The target was an N-acetyltransferase domain-containing protein from Bacillales.

Target sequence: MQYQLYEGMPPEDVIEQIMNLYETIFQTSSENIRNKMQKVDRLLVLVALDNGKVVGFKLGYEQGANEFYSCIGGVDSAYRRQGIGSTLMTMQHDTG

Starting nanobody, numbered sequentially along the chain: QVQLQESGGGLEQPGGSLRLSCATSGVSSSGYAVGWYRQAPGKQRELVATFIGAFFIDYADFVEGRFTISRDNAKNTVYLQMNGLRPEDTAVYYCHALSMGEYGEDYEHYWGQGTQVTVSS

In silico complex, binder last:
Amino acid sequence: MQYQLYEGMPPEDVIEQIMNLYETIFQTSSENIRNKMQKVDRLLVLVALDNGKVVGFKLGYEQGANEFYSCIGGVDSAYRRQGIGSTLMTMQHDTG
Amino acid sequence: QVQLQESGGGLEQPGGSLRLSCATSGVSSSGYAVGWYRQAPGKQRELVATFIGAFFIDYADFVEGRFTISRDNAKNTVYLQMNGLRPEDTAVYYCHALSMGEYGEDYEHYWGQGTQVTVSS
């Protein structure tokens, strides 16, 4: 399991996988969250990768100096209880 | 026990308004998803509007600014204000909740019984 931090918008192939997982978990279109990601200051995107497959993500952004907001996250249901969610949360806390 | 109970449906004329309410119990209000879906006869259930987390709101494209989702956390109630109603808005409207564990791993979907909205043609 690899973990990757992006400061700003991820590469196209990564963002498409995040949006697909978002749509699976939240059962709704990802268009609005994708648009918000393009407009926030200091977007932080954390992903968990299984051989290049995004299986978990966590989005955050900075609003004002030293204020950080965790926005949205989720883990692929097939990858639950492997510590992915807690690892993503810990990594987000450490970078914020 | 998670319970979702809708109310406020009814018959309306085109251009009219309705306000739907969903009383929630047993669902944590802390930052998952809660909102509204609808299902017309012979069609699949589709998103209308939902909160995701504390601040993000997602509206389906067909809403076109006519509907507004809101909530009163003190009353554990979610509302859908529906303005500019059209005959194609005729459907059963369902309250929906998505609960998640702290790490986004243990999520479950919950549905209310539905409330009928009918807009005359």
């Amino acid at each position: 399991m690899q973990y990757q931090l992006y400061e700003g918008m991820p590469p196209e192939d990564v963002i498409e996988q995040i949006m697909n997982l978002y749509e699976t978990i939240f059962q709704t279109s990802s268009e609005n969250i994708r648009n918000k990601m393009q407009k926030v200051d200091r977007l932080l995107v954390l992903v968990a990768l299984d051989n290049g497959k995004v299986v978990g993500f966590k989005l955050g952004y900075e609003q004002g100096a030293n204020e950080f907001y965790s926005c949205i996250g989720g883990v692929d249901s097939a990858y639950r209880r492997q510590g992915i969610g807690s690892t993503l949360m810990t990594m987000q806390h450490d970078t914020g | 026990q998670v319970q979702l109970q809708e109310s406020g449906g009814g018959l309306e004329q085109p251009g009219g308004s309705l306000r739907l309410s969903c009383a929630t119990s047993g669902v944590s209000s802390s930052g998952y998803a809660v909102g509204w879906y609808r299902q017309a006869p012979g069609k699949q259930r589709e998103l209308v509007a939902t909160f995701i987390g504390a601040f993000f709101i997602d509206y389906a494209d067909f809403v076109e600014g006519r509907f507004t989702i809101s909530r009163d956390n003190a009353k554990n109630t979610v509302y859908l204000q529906m303005n500019g109603l059209r005959p194609e808005d005729t459907a059963v409207y369902y309250c929906h909740a998505l609960s998640m564990g702290e790490y986004g791993e243990d999520y479950e979907h919950y549905w209310g019984q539905g409330t009928q909205v009918t807009v005359s043609s």

All structures and binding outcomes here were predicted by computer, not measured.

The first mutant carried D58Y, in the binder's CDR2, where the aspartate hydrogen-bonded to target N32. It was predicted to bind worse than the starting design, which stayed the parent. No reliable pose emerged, but a long aromatic side chain may have been unable to reproduce a polar contact made at an aspartate's reach.

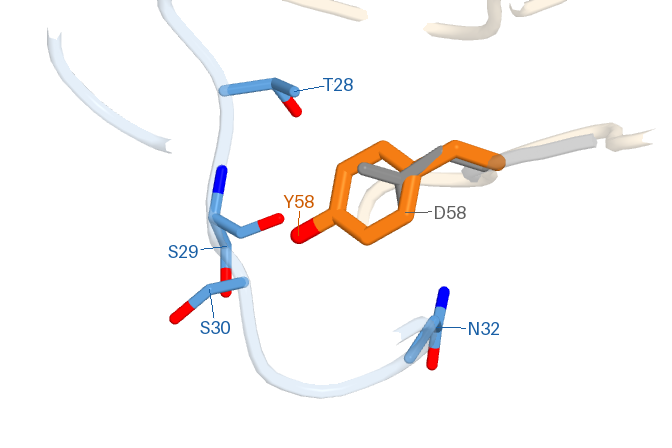
D58Y laid onto the parent's pose near target T28, S29, S30 and N32, with the old side chain gray, the new one orange and target residues blue. Throughout, dashed lines are the polar contacts of just the one model drawn; the discussion ignores those that don't recur across predictions.

A54D/L98I changed a CDR2 alanine with no steady target contact and a CDR3 leucine that rested against target F26. This mutant came out ahead in the prediction and became the parent. I98 still met F26, while D54 only grazed target S70 and C71. Binder A33 also reached F26, and binder F55 settled against target K36 and Y61. Binder M100 left F26, binder H109 lost a hydrogen bond to target Q27, and binder D61 no longer sat near the like-charged target E31. A better fit around F26 or less repulsion could have helped, but neither swap could be credited alone.

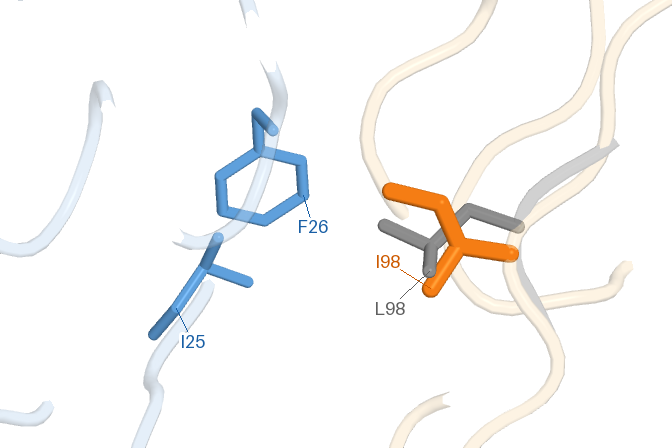
L98I beside target I25 and F26.

Next came A33W/D58N. The CDR1 alanine lay against target F26, and the aspartate still bonded to target N32. The pair was predicted to bind far worse than the parent, and the complex could not be placed with confidence. Tryptophan might have crowded F26, or the charge at position 58 might have mattered.

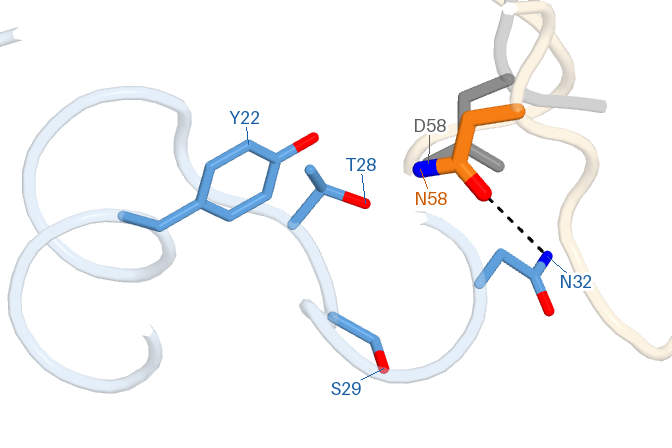
D58N with target Y22, T28, S29 and N32.

F56R/Y59K put two positive charges into CDR2. F56 had leaned on the target helix bearing N32, I33 and K36, whereas Y59 only brushed N32. The prediction put this mutant far behind, without a dependable structure. Trading an aromatic ring for arginine plausibly cost nonpolar packing and set a positive charge beside target K36, though the new lysine may have contributed too.

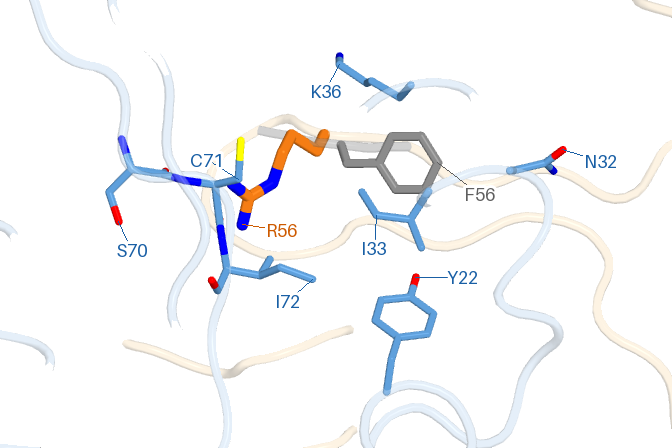
F56R laid onto the parent's pose among target Y22, N32, I33, K36 and I72.

In F55I/I98L, one swap replaced the CDR2 ring that touched target K36, Y61 and C71, and the other restored the original leucine at the contact with target F26. Predicted binding was worse, and the pose was uncertain. That was compatible with a preference for the β-branched isoleucine at 98, but the change at 55 prevented a clean reading.

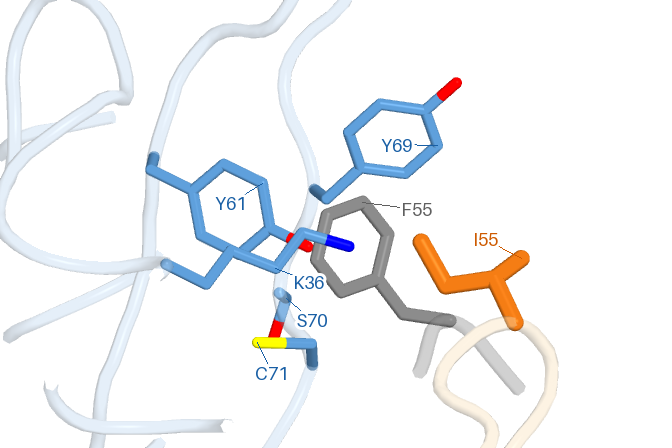
F55I near target K36, Y61, Y69, S70 and C71.

The single swap I52W enlarged a CDR2 residue that nestled against target F26 and I72. It came out far behind in the prediction. With no trustworthy pose, the simplest inference was steric: tryptophan remained hydrophobic, but its rigid indole was probably too large for the space isoleucine had filled.

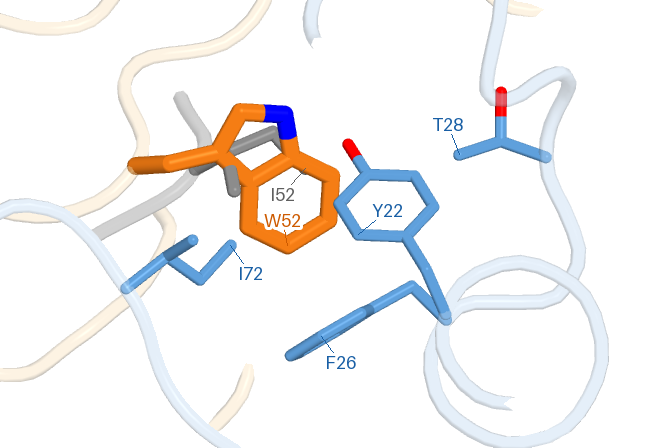
I52W with target Y22, F26, T28 and I72.

I98H/D106R altered two CDR3 contacts, the isoleucine against target F26 and the aspartate's salt bridges to target R80 and R81. This mutant was predicted to bind far worse and yielded no convincing complex. Either swap could have been responsible, since histidine brought polarity to a hydrophobic contact and the new arginine would have faced two others.

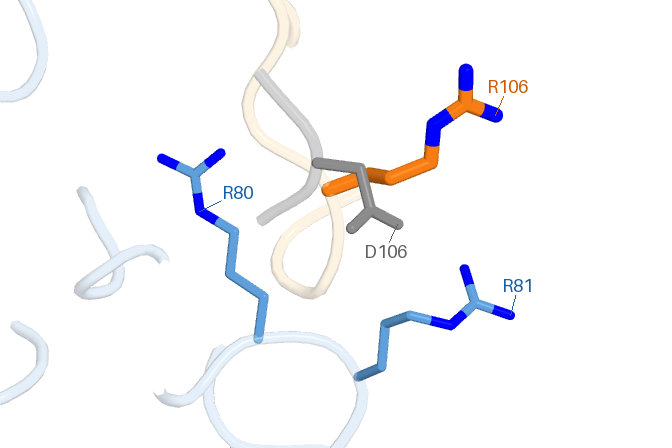
D106R beside target R80 and R81.

H109Y lay toward the end of CDR3, where histidine hydrogen-bonded to the backbone of target I25 and lay against target Q27. The mutant was predicted to bind better and took over as parent. Tyrosine kept both interactions, and its larger ring perhaps covered that surface more fully. Elsewhere, binder Y32 gained a hydrogen bond to the backbone of target C71, and binder F56 reached target I72. Binder A33 left target F26, binder F55 left target K36 and Y61, and binder D61 again approached target E31. The gain belonged to this swap, but may have come partly through a resettling of the whole interface.

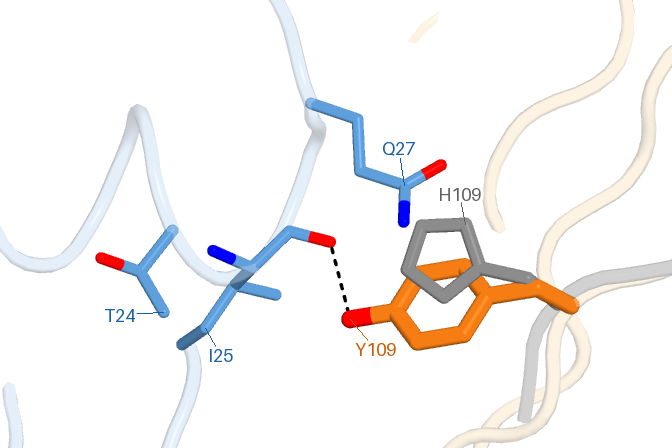
H109Y with target T24, I25 and Q27.

F55N/D106H replaced the phenylalanine, now resting on target Y69, and the aspartate paired with target R80 and R81. The prediction was essentially level, so the parent was kept. N55 still touched Y69, H106 hydrogen-bonded to R80, and binder H96 lost a hydrogen bond to target Q27. Unless the swaps offset each other, the salt bridges were dispensable.

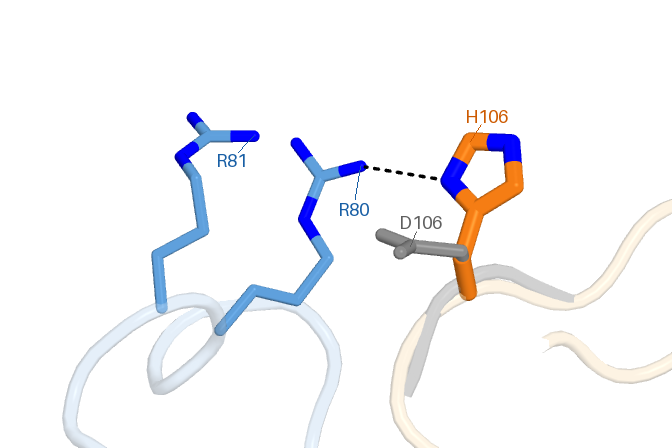
D106H beside target R80 and R81.

V34I/F55N combined the same swap at the target Y69 contact with a change to a CDR1 valine that had no steady partner on the target. It came out neither ahead nor behind in the prediction and was not kept. I34 likewise made no lasting contact, and N55 merely skimmed target Y61. Binder Y32 gained packing against target I72, while binder H96 lost its bond to target Q27. The extra methyl group seemed to matter little.

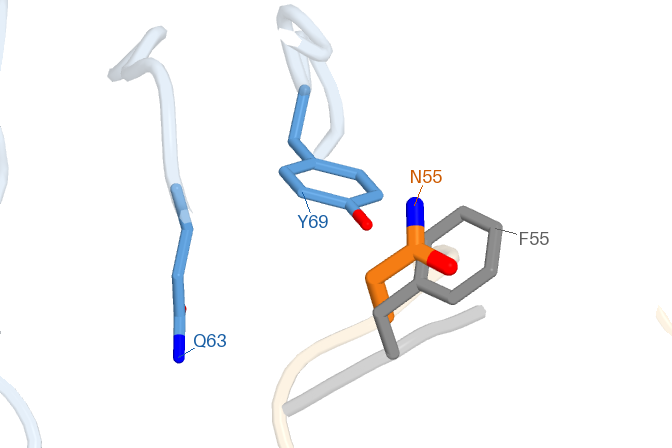
F55N near target Q63 and Y69.

F55N/S99L again removed the ring from target Y69, this time alongside a CDR3 serine that made no consistent target contact. Predicted binding hardly moved, and the parent stood. N55 lay against Y69 and hydrogen-bonded to target Y61, and binder Y32 touched target I72. L99 found no regular partner, so its added hydrophobic surface presumably went unused.

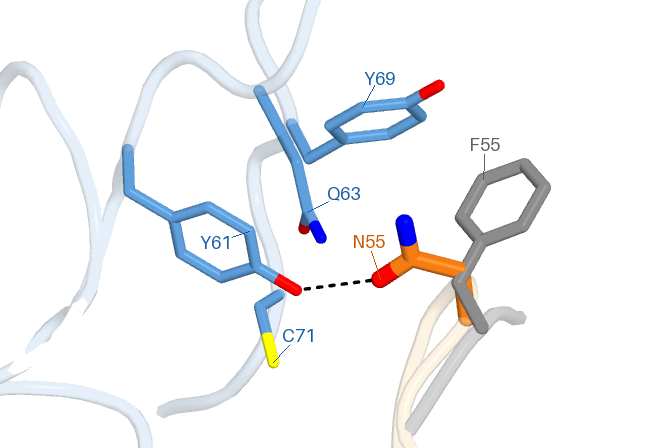
F55N with target Y61, Q63, Y69 and C71.

E105D/Y107N shortened two CDR3 side chains. The glutamate lay along target V75, R80 and G85 and hydrogen-bonded to the backbone of target R81 and G85. The tyrosine covered target I25 and bonded to the V75 backbone. This mutant fell far behind in the prediction. D105 still touched V75 and G85 but made neither hydrogen bond, and N107 scarcely reached I25 and R80. Binder Y32, F56 and Y59 lost contacts too, although A33 and F55 gained some. Reach was the likely problem: aspartate kept the charge but apparently could not deliver it to the backbone at the start of the target helix. The missing tyrosine ring may have cost just as much.

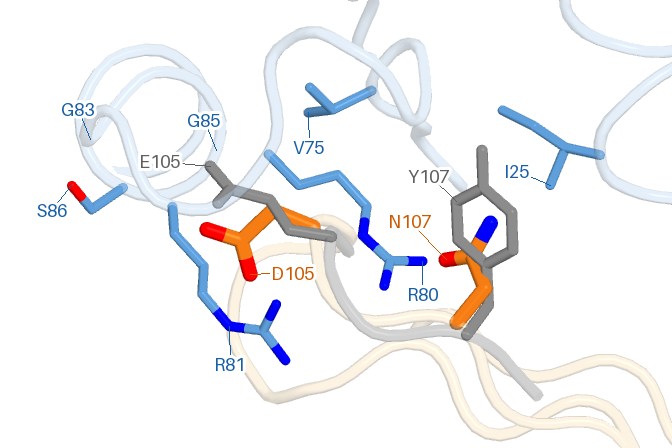
E105D/Y107N among target I25, V75, R80, R81 and G85.

F55N was then made alone, at the contact with target Y69. It was predicted to bind about as well as the parent and was not carried forward. The asparagine hydrogen-bonded to target S70, and binder H96 lost its bond to target Q27. Its changing partners from mutant to mutant suggested a loosely held position. The result also implied that D106H, V34I and S99L had each been roughly neutral beside it.

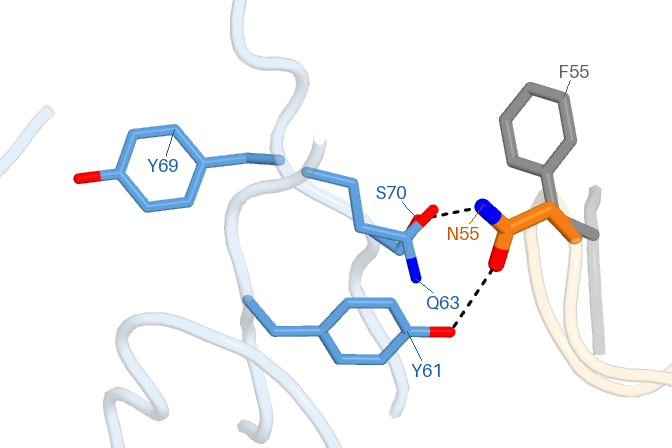
F55N with target Y61, Q63, Y69 and S70.

F56W/H96T changed the ring lying across target N32, I33, K36 and I72, together with the CDR3 histidine bonded to target Q27. Predicted binding was far worse, with no well-defined pose. The indole may have overfilled a site suited to phenylalanine, but its effect could not be separated from that of the threonine.

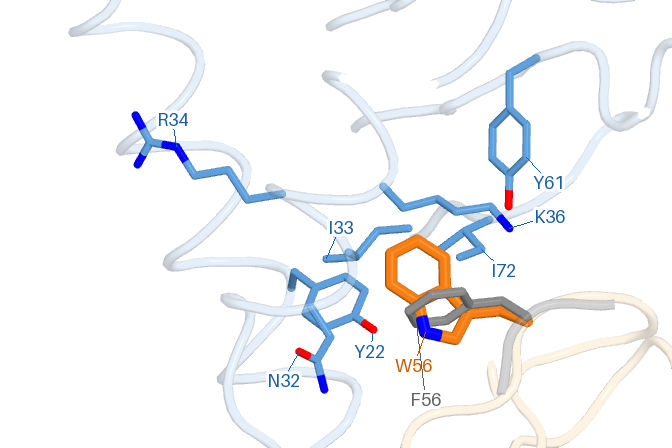
F56W laid onto the parent's pose among target Y22, N32, I33, K36 and I72.

G101D/D106H added a carboxylate at a CDR3 glycine with no steady target contact and removed the one bridging to target R80 and R81. The mutant came out ahead in the prediction and became the parent. H106 lay against R80, while D101 had no stable partner on the target, so the contacts did not explain the gain. Since D106H had looked neutral earlier, D101 may have restrained the loop or made up for its lost charge, but it was never tested alone.

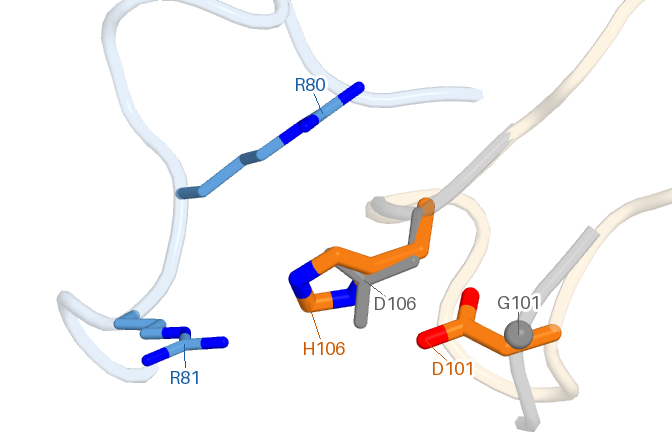
G101D/D106H with target R80 and R81.

F56L/H96D replaced the phenylalanine spanning target N32, I33, K36 and I72 and a histidine that by now only grazed target Q27. It was predicted to bind worse. L56 held N32 and I33 but no longer packed against K36 or I72, and D96 made no steady contact. Binder F55 shifted from target F68 to I33 and K36, while binder Y32 lost its hydrogen bonds to the backbone of target C71 and G73. Leucine was probably too small to bridge helix and strand, although the new charge at 96 could also have hurt.

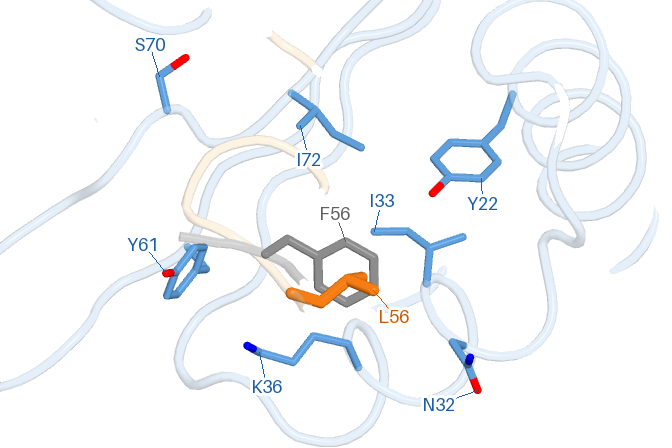
F56L among target Y22, N32, I33, K36 and I72.

The best design was therefore the parent carrying A54D/L98I/G101D/D106H/H109Y. It was predicted to bind far better than the starting nanobody, with a confidently modelled interface.

Final sequence: QVQLQESGGGLEQPGGSLRLSCATSGVSSSGYAVGWYRQAPGKQRELVATFIGDFFIDYADFVEGRFTISRDNAKNTVYLQMNGLRPEDTAVYYCHAISMDEYGEHYEYYWGQGTQVTVSS

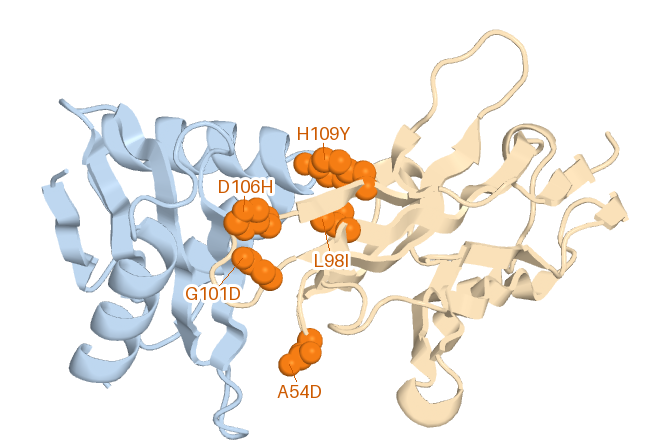
The whole final complex, with the target pale blue, the binder pale orange and side chains that differ from the start as orange spheres.

The predictions favored closely fitted hydrophobic side chains around target F26 and I72. Binder Y32, I52, I98 and M100 surrounded F26, with isoleucine the best-supported choice at 52 and, less certainly, at 98. Phenylalanine at binder position 56 linked target I72 to the helix carrying N32, I33 and K36, and aspartate was preferred at 58 for the bond to N32.

They also favored side chains long enough to hydrogen-bond to the target's backbone: binder E105 to target R81 and G85, binder Y107 to target V75 and S77, and binder Y109 to target I25. Tyrosine at 109 was the only gain traced to a single swap. Binder Y37 against target Q27, Y103 against target G85, S86 and M89, and G104 against target V75 were present at both start and finish but never varied. Positions 34, 55, 99 and 106 of the binder allowed some latitude, with histidine at 106 serving without a salt bridge.

The predictions argued against extra bulk at binder positions 52 and 58. On the weaker evidence of paired swaps, they also disfavored tryptophan at 33, a larger, smaller or charged replacement for F56, a polar residue at 98, shorter side chains at 105 and 107, and arginine at 106 facing the target's R80 and R81.